# Reading the interface of a minibinder for an IraD/Gp25-like protein

The target, an IraD/Gp25-like domain-containing protein from Pseudomonadota: MTTPITYTSITAAHWQPALGTSGAVVEGLRDIDQSIRIILTTPKGADAHRPDFGSNLHLYIDWPVNRVTPHLVRETVDALRRWETRISVVQVQVLIEESQIRVRVQWRVADGVTQLTEVPYARAA

The starting minibinder, 93 residues long: SKYTKELEKEAKEFAKETQKEYDEWIEKNGTKDEEKRLKLVFDPDLDKDKNSLIPTFIIIDPGKDVPDDILDKSYEYAEDFSDKFEEIAKRNQ

This is the structural model for those sequences.
């Protein structure tokens, strides 16, 4: 009777703590990218255990496209200052493509390389 | 959502005026660090594929050391620009 080989041994996250500090940095940057996406896409009040967690970006969904941009920038900066303290925000852009709106955040950790996270905001109807 | 060439010209001229006013204001009222960190760009560059006028804003994380009145005034410039921009856009409707 042979024990079945499980894929957990092949799905273990690769890490190189001795020579691959870049591997630990890559995992940290992916964690921050995911955190930014979660913060910006989670409406405040949606998490009952943390009612102020997330952003108020959802409150602007029906605003005129031409008026919405500075409010999306302000809310993005405020939410990230509050909930993702590991980063310096380098730039926030609101990209409007027909009626599709996306929020693009360029960020970095300390003096590291600038990273980019782009989050779909949703279509204005 | 199409804009006439006259509206585009007016919006771009207003953006140039706003950019100049903001740049002068932050230079006089902010520190060099604040000027770098609160960089706003009022550029309603028409994306030719989307036929829309979109202001671009660049904000480096202000942190806690930027005074609230400086930060709030920078946001006011951006908000006033967008309000006026929408007024310009509505006139062609």
């Amino acid at each position: 009777m042979t024990t079945p080989i499980t894929y957990t041994s092949i799905t273990a996250a690769h890490w190189q703590p001795a020579l691959g500090t870049s591997g630990a940095v890559v995992e940290g940057l992916r964690d921050i990218d995911q955190s930014i996406r979660i913060i910006l896409t989670t409406p405040k009040g949606a998490d009952a255990h943390r009612p102020d967690f997330g952003s108020n970006l959802h409150l602007y969904i029906d605003w005129p496209v031409n008026r919405v941009t500075p409010h999306l920038v302000r809310e993005t900066v405020d939410a990230l200052r509050r909930w993702e303290t590991r980063i310096s925000v380098v730039q926030v852009q609101v990209l409007i493509e027909e009626s599709q709106i996306r929020v693009r955040v360029q960020w970095r950790v300390a003096d590291g390389v600038t990273q980019l996270t782009e989050v779909p905001y949703a279509r204005a109807a | 959502s199409k804009y006439t060439k006259e509206l585009e010209k007016e919006a771009k001229e207003f953006a140039k005026e706003t950019q100049k006013e903001y740049d002068e204001w932050i230079e006089k009222n902010g520190t060099k660090d604040e000027e770098k960190r609160l960089k706003l760009v009022f550029d309603p560059d028409l994306d030719k594929d989307k036929n829309s006028l979109i202001p671009t804003f660049i904000i480096i994380d202000p942190g806690k050391d930027v005074p609230d009145d400086i930060l709030d005034k920078s946001y006011e410039y951006a908000e006033d620009f967008s309000d006026k921009f929408e007024e310009i856009a509505k006139r062609n409707q």

The site includes a target helix running through Thr69, Pro70, Val73, Arg74 and Arg81, a preceding loop bearing target Asn66 and Arg67, and a target strand from Val89 to Ile96. The binder meets it mainly with a strand around Ile58 and with its second helix.

All structures here, and all verdicts on whether binding rises, falls or holds, are computed rather than measured. Each variant is made from the best design so far, called the template, and compared with it. Residues belong to the binder unless assigned to the target.

## The central strand, second helix and nearby loops

Ile58 rests on target Gln91, Tyr75 lies against target Arg74, and Asp83 forms a salt bridge with target Arg67. Would Ile58Val, Tyr75Met and Asp83Pro together make binding worse or better?

Worse, by prediction, and no reliable bound arrangement emerges. Proline lacks the backbone hydrogen that a helix needs, so it is a plausible cause, though the other mutations may contribute.

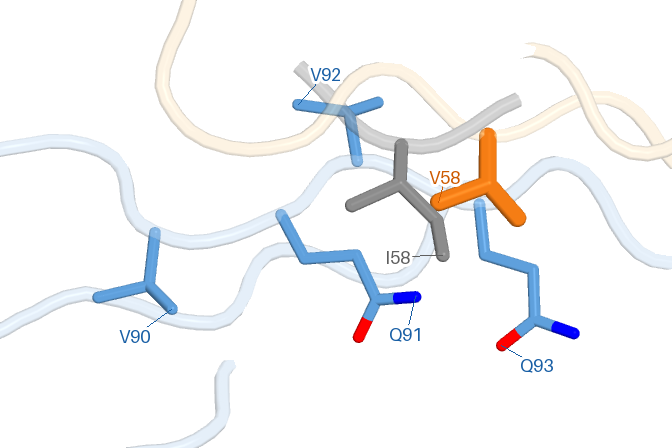
Ile58Val is shown with the old side chain gray, the new one orange, and target Val90 to Gln93 blue. Only one of the repeated predictions is pictured each time, with dashes for its possible hydrogen bonds; the text goes by what most predictions agree on, which may be fewer bonds.

Thr56, in a loop, has no stable target contact. In which direction does Thr56Asn push binding?

Nowhere; predicted binding stays about level, and the template is kept. Asn56 grazes target Thr69 and Val94 while Phe57 leaves target Val73, apparently an exchange of little consequence.

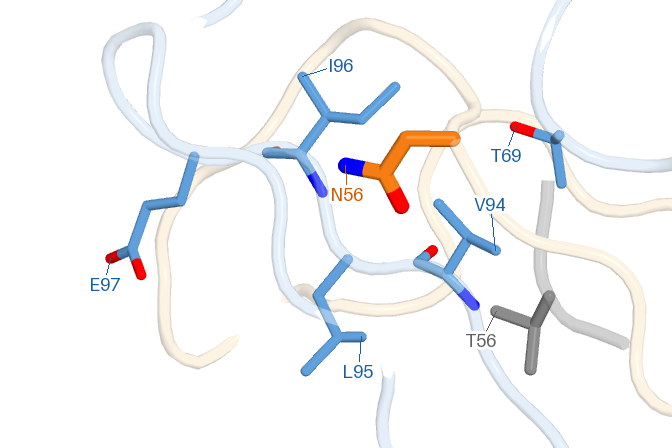
Thr56Asn is overlaid near target Thr69 and Val94.

Asp49 also sits in a loop without a steady partner. Would the binder bind better or worse after Asp49Glu?

Neither; it is expected to be similar, so the template stays. Glutamate keeps the charge and likewise finds no partner. Phe57 loses contact with target Thr69, and Pro62 with target Val77, at no evident cost.

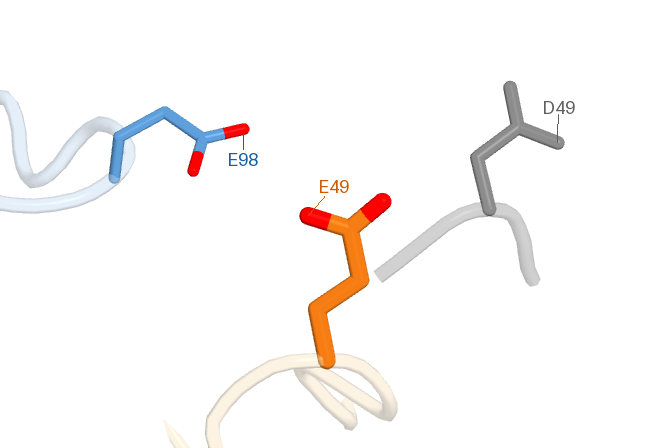
Asp49Glu is overlaid near target Glu98.

Phe57 covers target Thr69, Pro70 and Val73, and Asp83 pairs with target Arg67. Would Phe57Val with Asp83Asn weaken binding or strengthen it?

Weaken it, in the model. Valine only brushes the target, Asn83 holds target Arg67 by a hydrogen bond, and Glu79 loses its packing on target Pro70 and bridge to target Arg74. Less buried surface and weaker charge pairing could both matter.

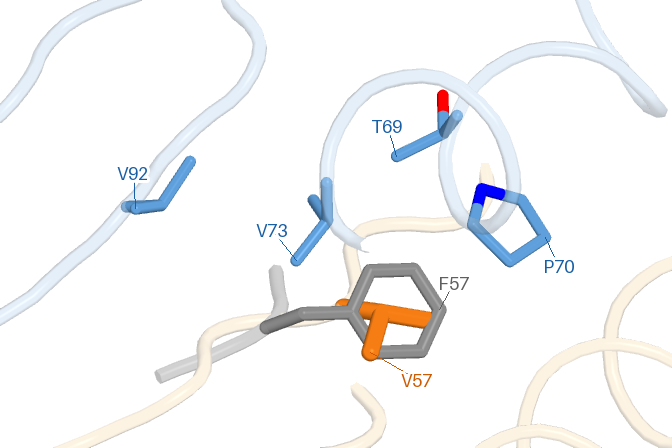
Phe57Val appears with target Thr69, Pro70, Val73 and Val92.

Tyr75 reaches from the second helix to target Arg74. Which way does Tyr75Leu move binding?

Downward, as computed. Leucine still touches the arginine, but Phe57 slips off target Val73. An aromatic ring probably suits arginine's flat, charged end better than a branched aliphatic group does.

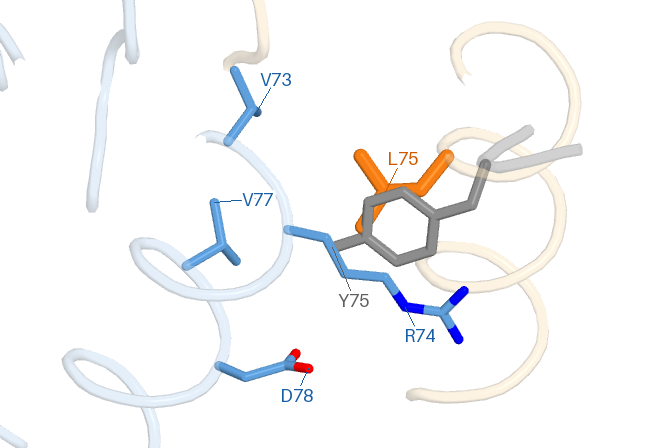
Tyr75Leu appears with target Val73, Arg74, Val77 and Asp78.

Asp61, just beyond the central strand, leans on target Val89 and shares a backbone hydrogen bond with it. Is binding better or worse after Asp61Asn?

Far better, the prediction says, and this variant becomes the template. The backbone bond now goes to target Val90, while Ser82 leaves target Arg67. Asparagine is nearly the same size as aspartate, so removing the charge may let this segment settle along the target strand.

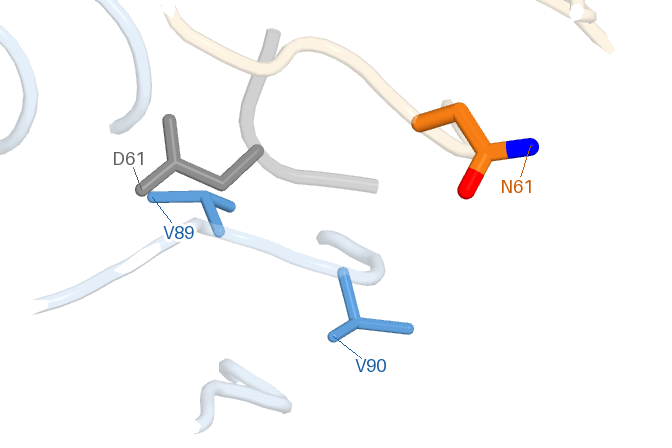
Asp61Asn is overlaid beside target Val89 and Val90.

## Along the target helix and its loops

Ile58 now lies against target Gln91 and Gln93, Val66 grazes target Arg81, and Asp83 bridges to target Arg67. Would Ile58Leu, Val66Leu and Asp83Asn make binding worse or better?

Far worse, in the model. Leu58 keeps both neighbours and the Leu66 backbone bonds to target Arg81, but Asn83 hardly reaches target Arg67. The lost salt bridge is a suspect, although its effect is not isolated.

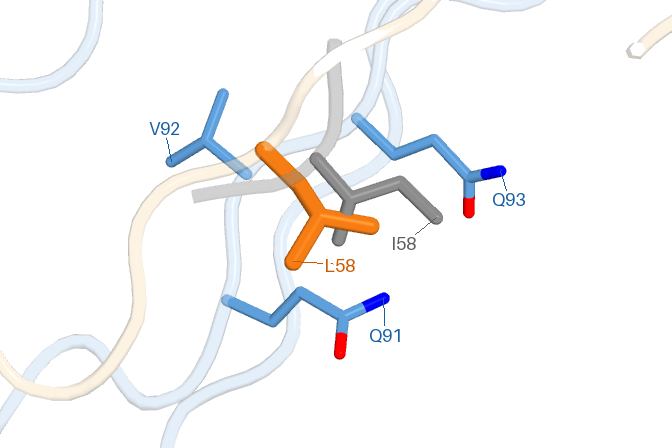
Ile58Leu appears with target Gln91, Val92 and Gln93.

Phe57 sits on target Thr69 and Pro70, Lys64 bonds to the backbone of target Thr85, and Asp72 pairs with target Arg74. In which direction do Phe57Tyr, Lys64Arg and Asp72Leu push binding?

Steeply downward, by prediction. Arg64 gains bonds to the target backbone, but Tyr57 makes only glancing contact, Leu72 loses the salt bridge, and Ile54, Pro55 and Ile60 lose contacts. The added hydroxyl may fit poorly where phenylalanine sits, and the missing charge may compound this.

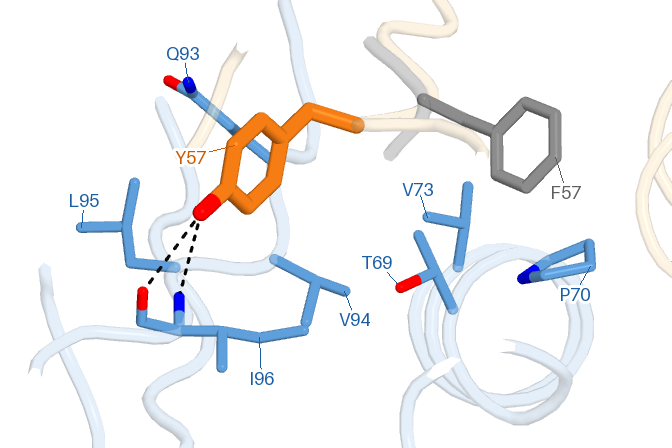
Phe57Tyr appears with target Thr69, Pro70, Val73 and Gln93.

Ser82, in the second helix, touches target Pro70. Would the binder bind better or worse after Ser82Thr?

Neither; modelled binding is similar, and serine stays. Thr82 keeps the contact and Ala78 joins it, perhaps offsetting the lost links from Gly63 to target Arg81 and from Glu79 to target Arg74.

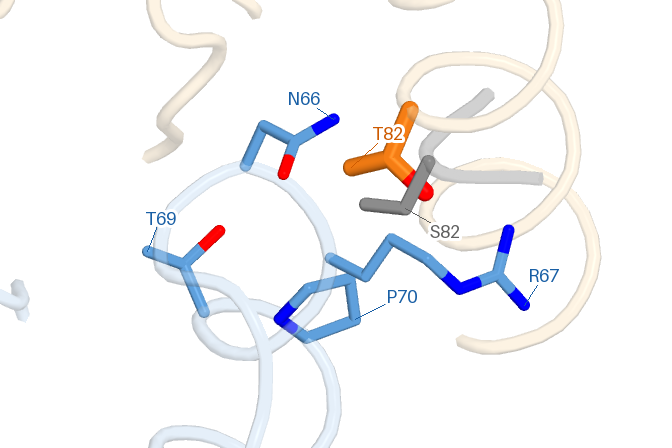
Ser82Thr appears with target Asn66, Arg67, Thr69 and Pro70.

Glu79 touches target Pro70 and His71 and bridges to target Arg74, Phe85 has no steady partner, and Glu86 rests on target Arg67. Would Glu79Gly, Phe85Trp and Glu86Asp hurt binding or help it?

They are predicted to hurt it greatly. Trp85 reaches target Asn66 and Asp86 pairs with target Arg67, but Gly79 retains almost no contact and Pro55 loses its hold. Glycine probably costs both a useful side chain and helix stability, though it cannot be blamed alone.

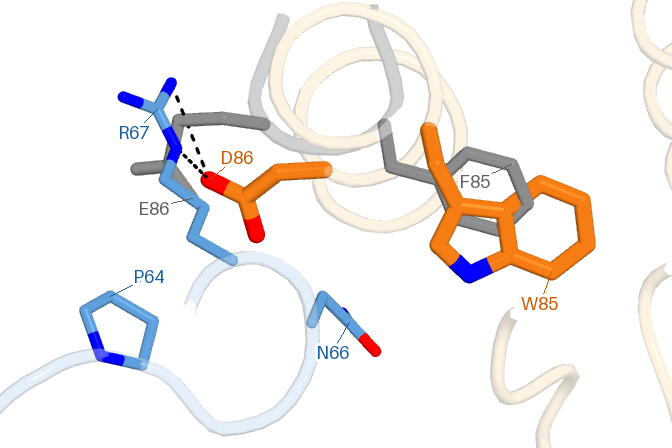
Glu86Asp and Phe85Trp appear with target Pro64, Asn66 and Arg67.

Ile54 nestles against target Val65 and Ile96, Ile60 against target Gln91, and Glu86 against target Arg67. Where do Ile54Ser, Ile60Lys and Glu86Tyr send binding?

Far downward, as computed, and the binder shifts position. Tyr86 spreads over the target loop, but Ser54 and Lys60 merely skim the surface. Making both strand residues polar likely removes packing that seats the binder.

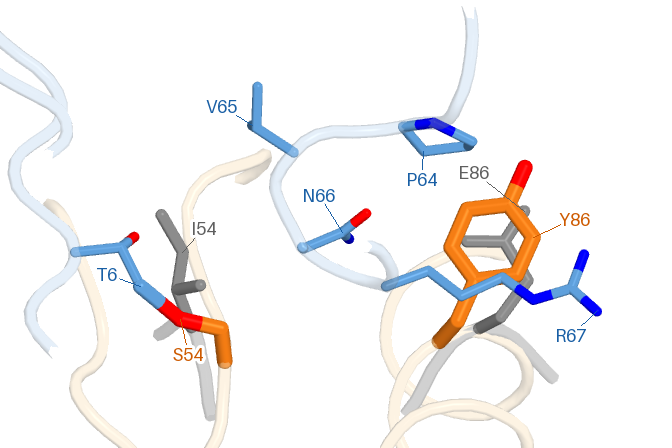
Glu86Tyr and Ile54Ser are overlaid near target Pro64 to Arg67.

## The target strand and the edges of the site

Thr56 grazes target Thr69 and Val94, while Ile59 touches target Val73 and Val92 and bonds to the latter's backbone. Is binding better or worse after Thr56Asn with Ile59Met?

Better, by prediction, and both enter the template. Met59 keeps the backbone bond and contact with target Val73, Asn56 brushes target Val94, and Ala78 gains target Pro70. Thr56Asn alone is neutral on the starting design, which points to methionine or the combination, but the contacts offer no clear reason.

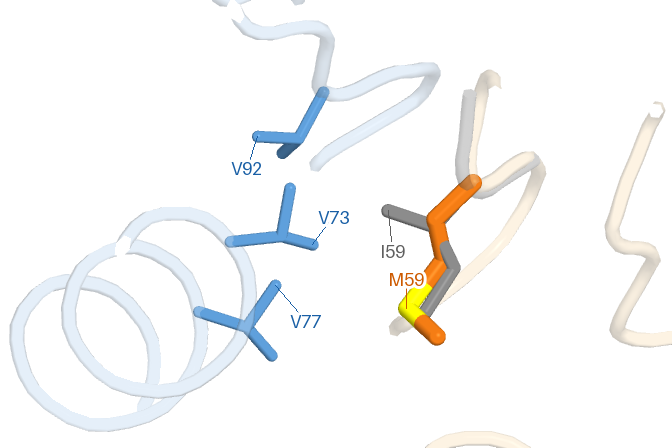
Ile59Met appears with target Val73, Val77 and Val92.

Glu24, in the first helix, has no stable target contact, and Glu86 forms a salt bridge with target Arg67. Would Glu24Lys with Glu86Asp make binding worse or better?

Neither, in the model, so the template stands. Lys24 remains unengaged, while Asp86 keeps the bridge and bonds to target Asn66. The shorter acid seems adequate here.

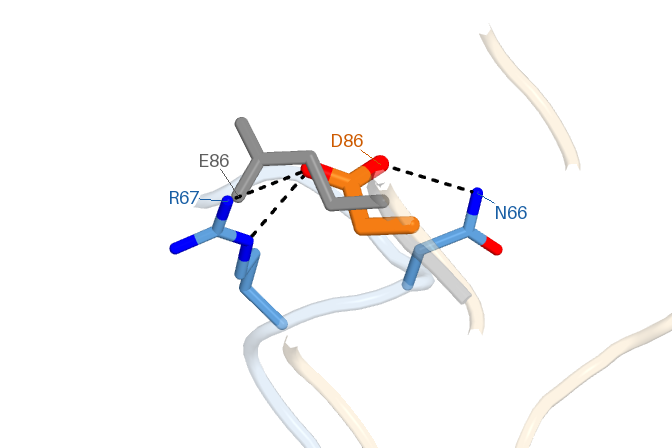
Glu86Asp appears with target Asn66 and Arg67.

Asp49 lies near the similarly charged target Glu98, Met59 engages target Val73 and Val92, and Glu86 pairs with target Arg67. In which direction do Asp49Lys, Met59Ile and Glu86Asp push binding?

Sharply downward, the prediction says. Lys49 has no steady partner, while Ile59 and Asp86 preserve the main contacts. Lys90 approaches target Arg67, which may repel it, but the contacts hardly explain so large a drop.

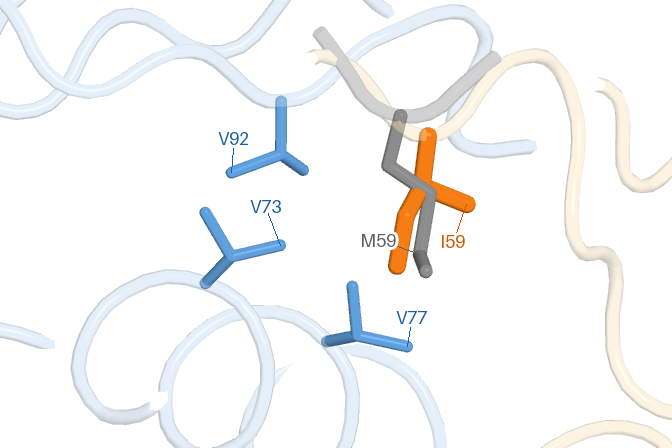
Met59Ile appears with target Val73, Val77 and Val92.

Ile58 rests on target Gln91 and Gln93, Leu71 on target Arg81, and Ser82 on target Pro70. Would the binder bind better or worse after Ile58Ser, Leu71Pro and Ser82His?

Far worse, as modelled, with no dependable placement from which to read contacts. Proline may distort the helix, histidine may crowd its site, and serine may offer too little packing.

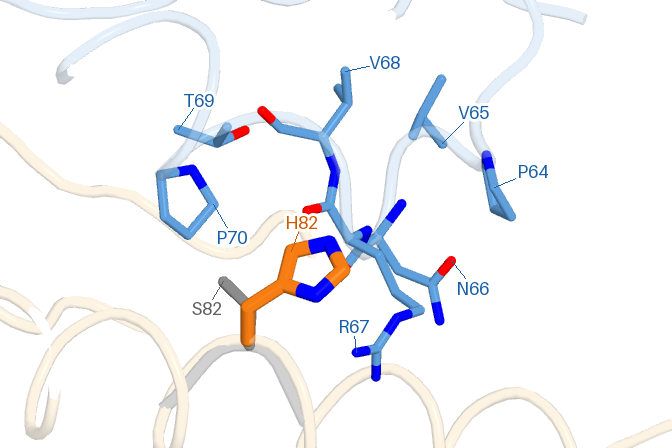
Ser82His is laid onto the template's pose beside target Pro64 to Pro70.

Asp45, on the second strand, has no steady partner, Asp49 is near target Glu98, and Ile58 touches target Gln91 and Gln93. Would Asp45Val, Asp49Lys and Ile58Thr weaken binding or strengthen it?

Strengthen it, by prediction, and all three join the template. Val45 meets target Ile96, Lys49 lies against target Glu98, and Thr58 keeps both glutamines. Asp47 gains packing on target Ile96 and hydrogen bonds to target Ser99, although Glu86 leaves target Arg67. A wider interface with less repulsion may explain the joint gain.

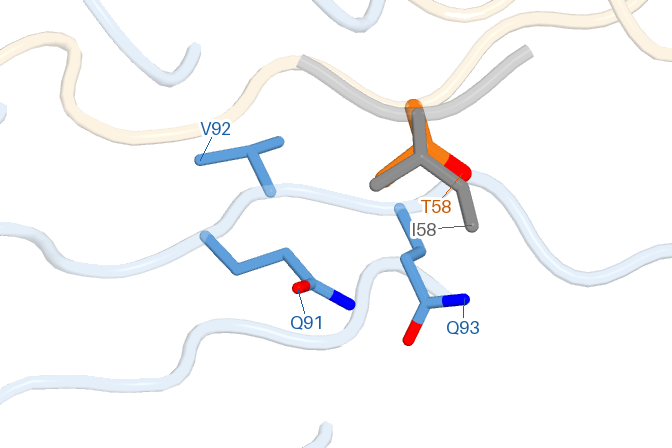
Ile58Thr appears with target Gln91, Val92 and Gln93.

Val41, on the first strand, has no stable target contact, and Thr58 touches target Gln91 and Gln93. Which way do Val41Thr and Thr58Ile move binding?

Downward, as computed. Thr41 stays unengaged and Ile58 keeps the same neighbours. Lys49 and Asn56 gain polar contacts, but Asp47 loses target Ile96 and Ser99. That loss may be the cause, and either mutation could produce it indirectly.

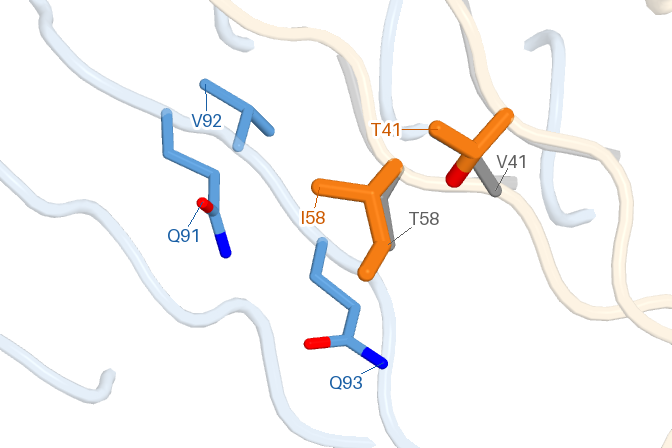
Thr58Ile and Val41Thr are shown with target Gln91 to Gln93.

Lys49 lies against target Glu98, and Asn56 now bonds to the backbone of target Val94. Is binding better or worse after Lys49Met with Asn56Glu?

Far worse, in the model. Neither new residue holds a contact, the binder shifts, and Asp47 loses its partners. Glutamate cannot donate a hydrogen bond as asparagine can, and a more negative surface may sit badly near target Glu98.

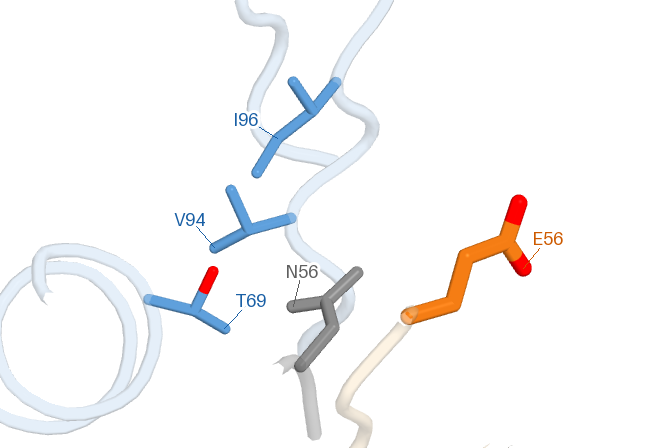
Asn56Glu appears with target Thr69, Val94 and Ile96.

Met59 touches target Val73 and shares a backbone bond with target Val92. Would Met59Ile alone make binding worse or better?

Neither; predicted binding is similar, and methionine stays. Ile59 keeps both interactions and also packs against target Val92. Either hydrophobic residue seems to serve, so the earlier results involving this position probably depend on the accompanying sequence.

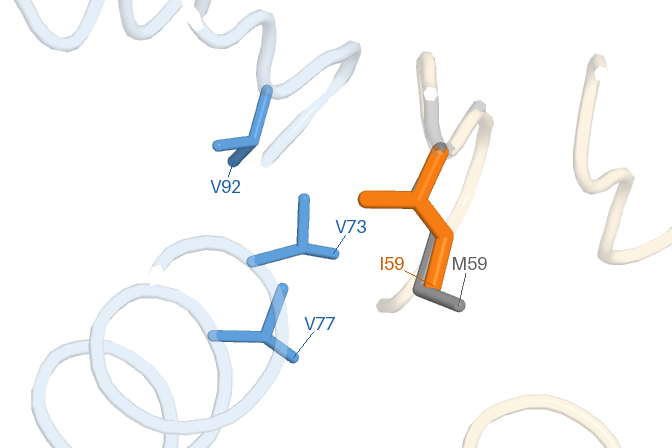
Met59Ile is shown beside target Val73, Val77 and Val92.

## The whole interface

The best design overall: SKYTKELEKEAKEFAKETQKEYDEWIEKNGTKDEEKRLKLVFDPVLDKKKNSLIPNFTMINPGKDVPDDILDKSYEYAEDFSDKFEEIAKRNQ

It carries Asp45Val, Asp49Lys, Thr56Asn, Ile58Thr, Ile59Met and Asp61Asn. Its interface is modelled with confidence, and it is predicted to bind far better than the start.

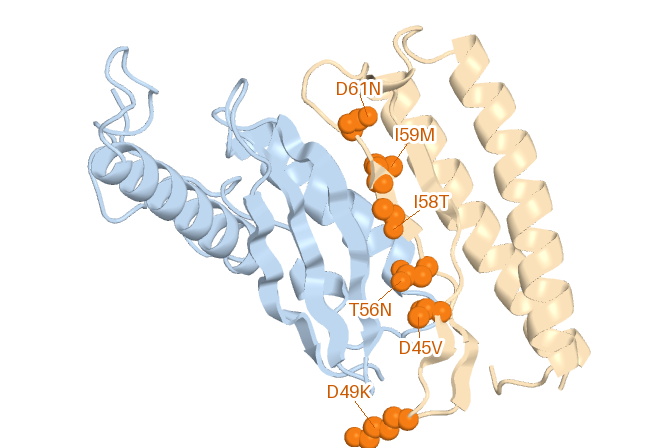
The final complex shows the target in pale blue, the binder in pale orange, and side chains changed from the start as orange spheres.

The predictions favor a binder whose backbone pairs with target Val90 and Val92, with asparagine rather than aspartate at 61, the clearest single gain. Around that pairing they favor phenylalanine at 57, isoleucine at 54 and 60, and methionine or isoleucine at 59. Val45, Asp47, Lys49, Asn56 and Thr58 suit the target strand and its adjoining loop, though the evidence supports them only as a group.

On the second helix, the predictions favor tyrosine over leucine at 75, and acids at 72, 79 and 83 near the target's arginines. Judging from combined mutations, they disfavor removing those acids, placing proline or glycine in this helix, making 54 and 60 polar, or putting a negative charge at 56.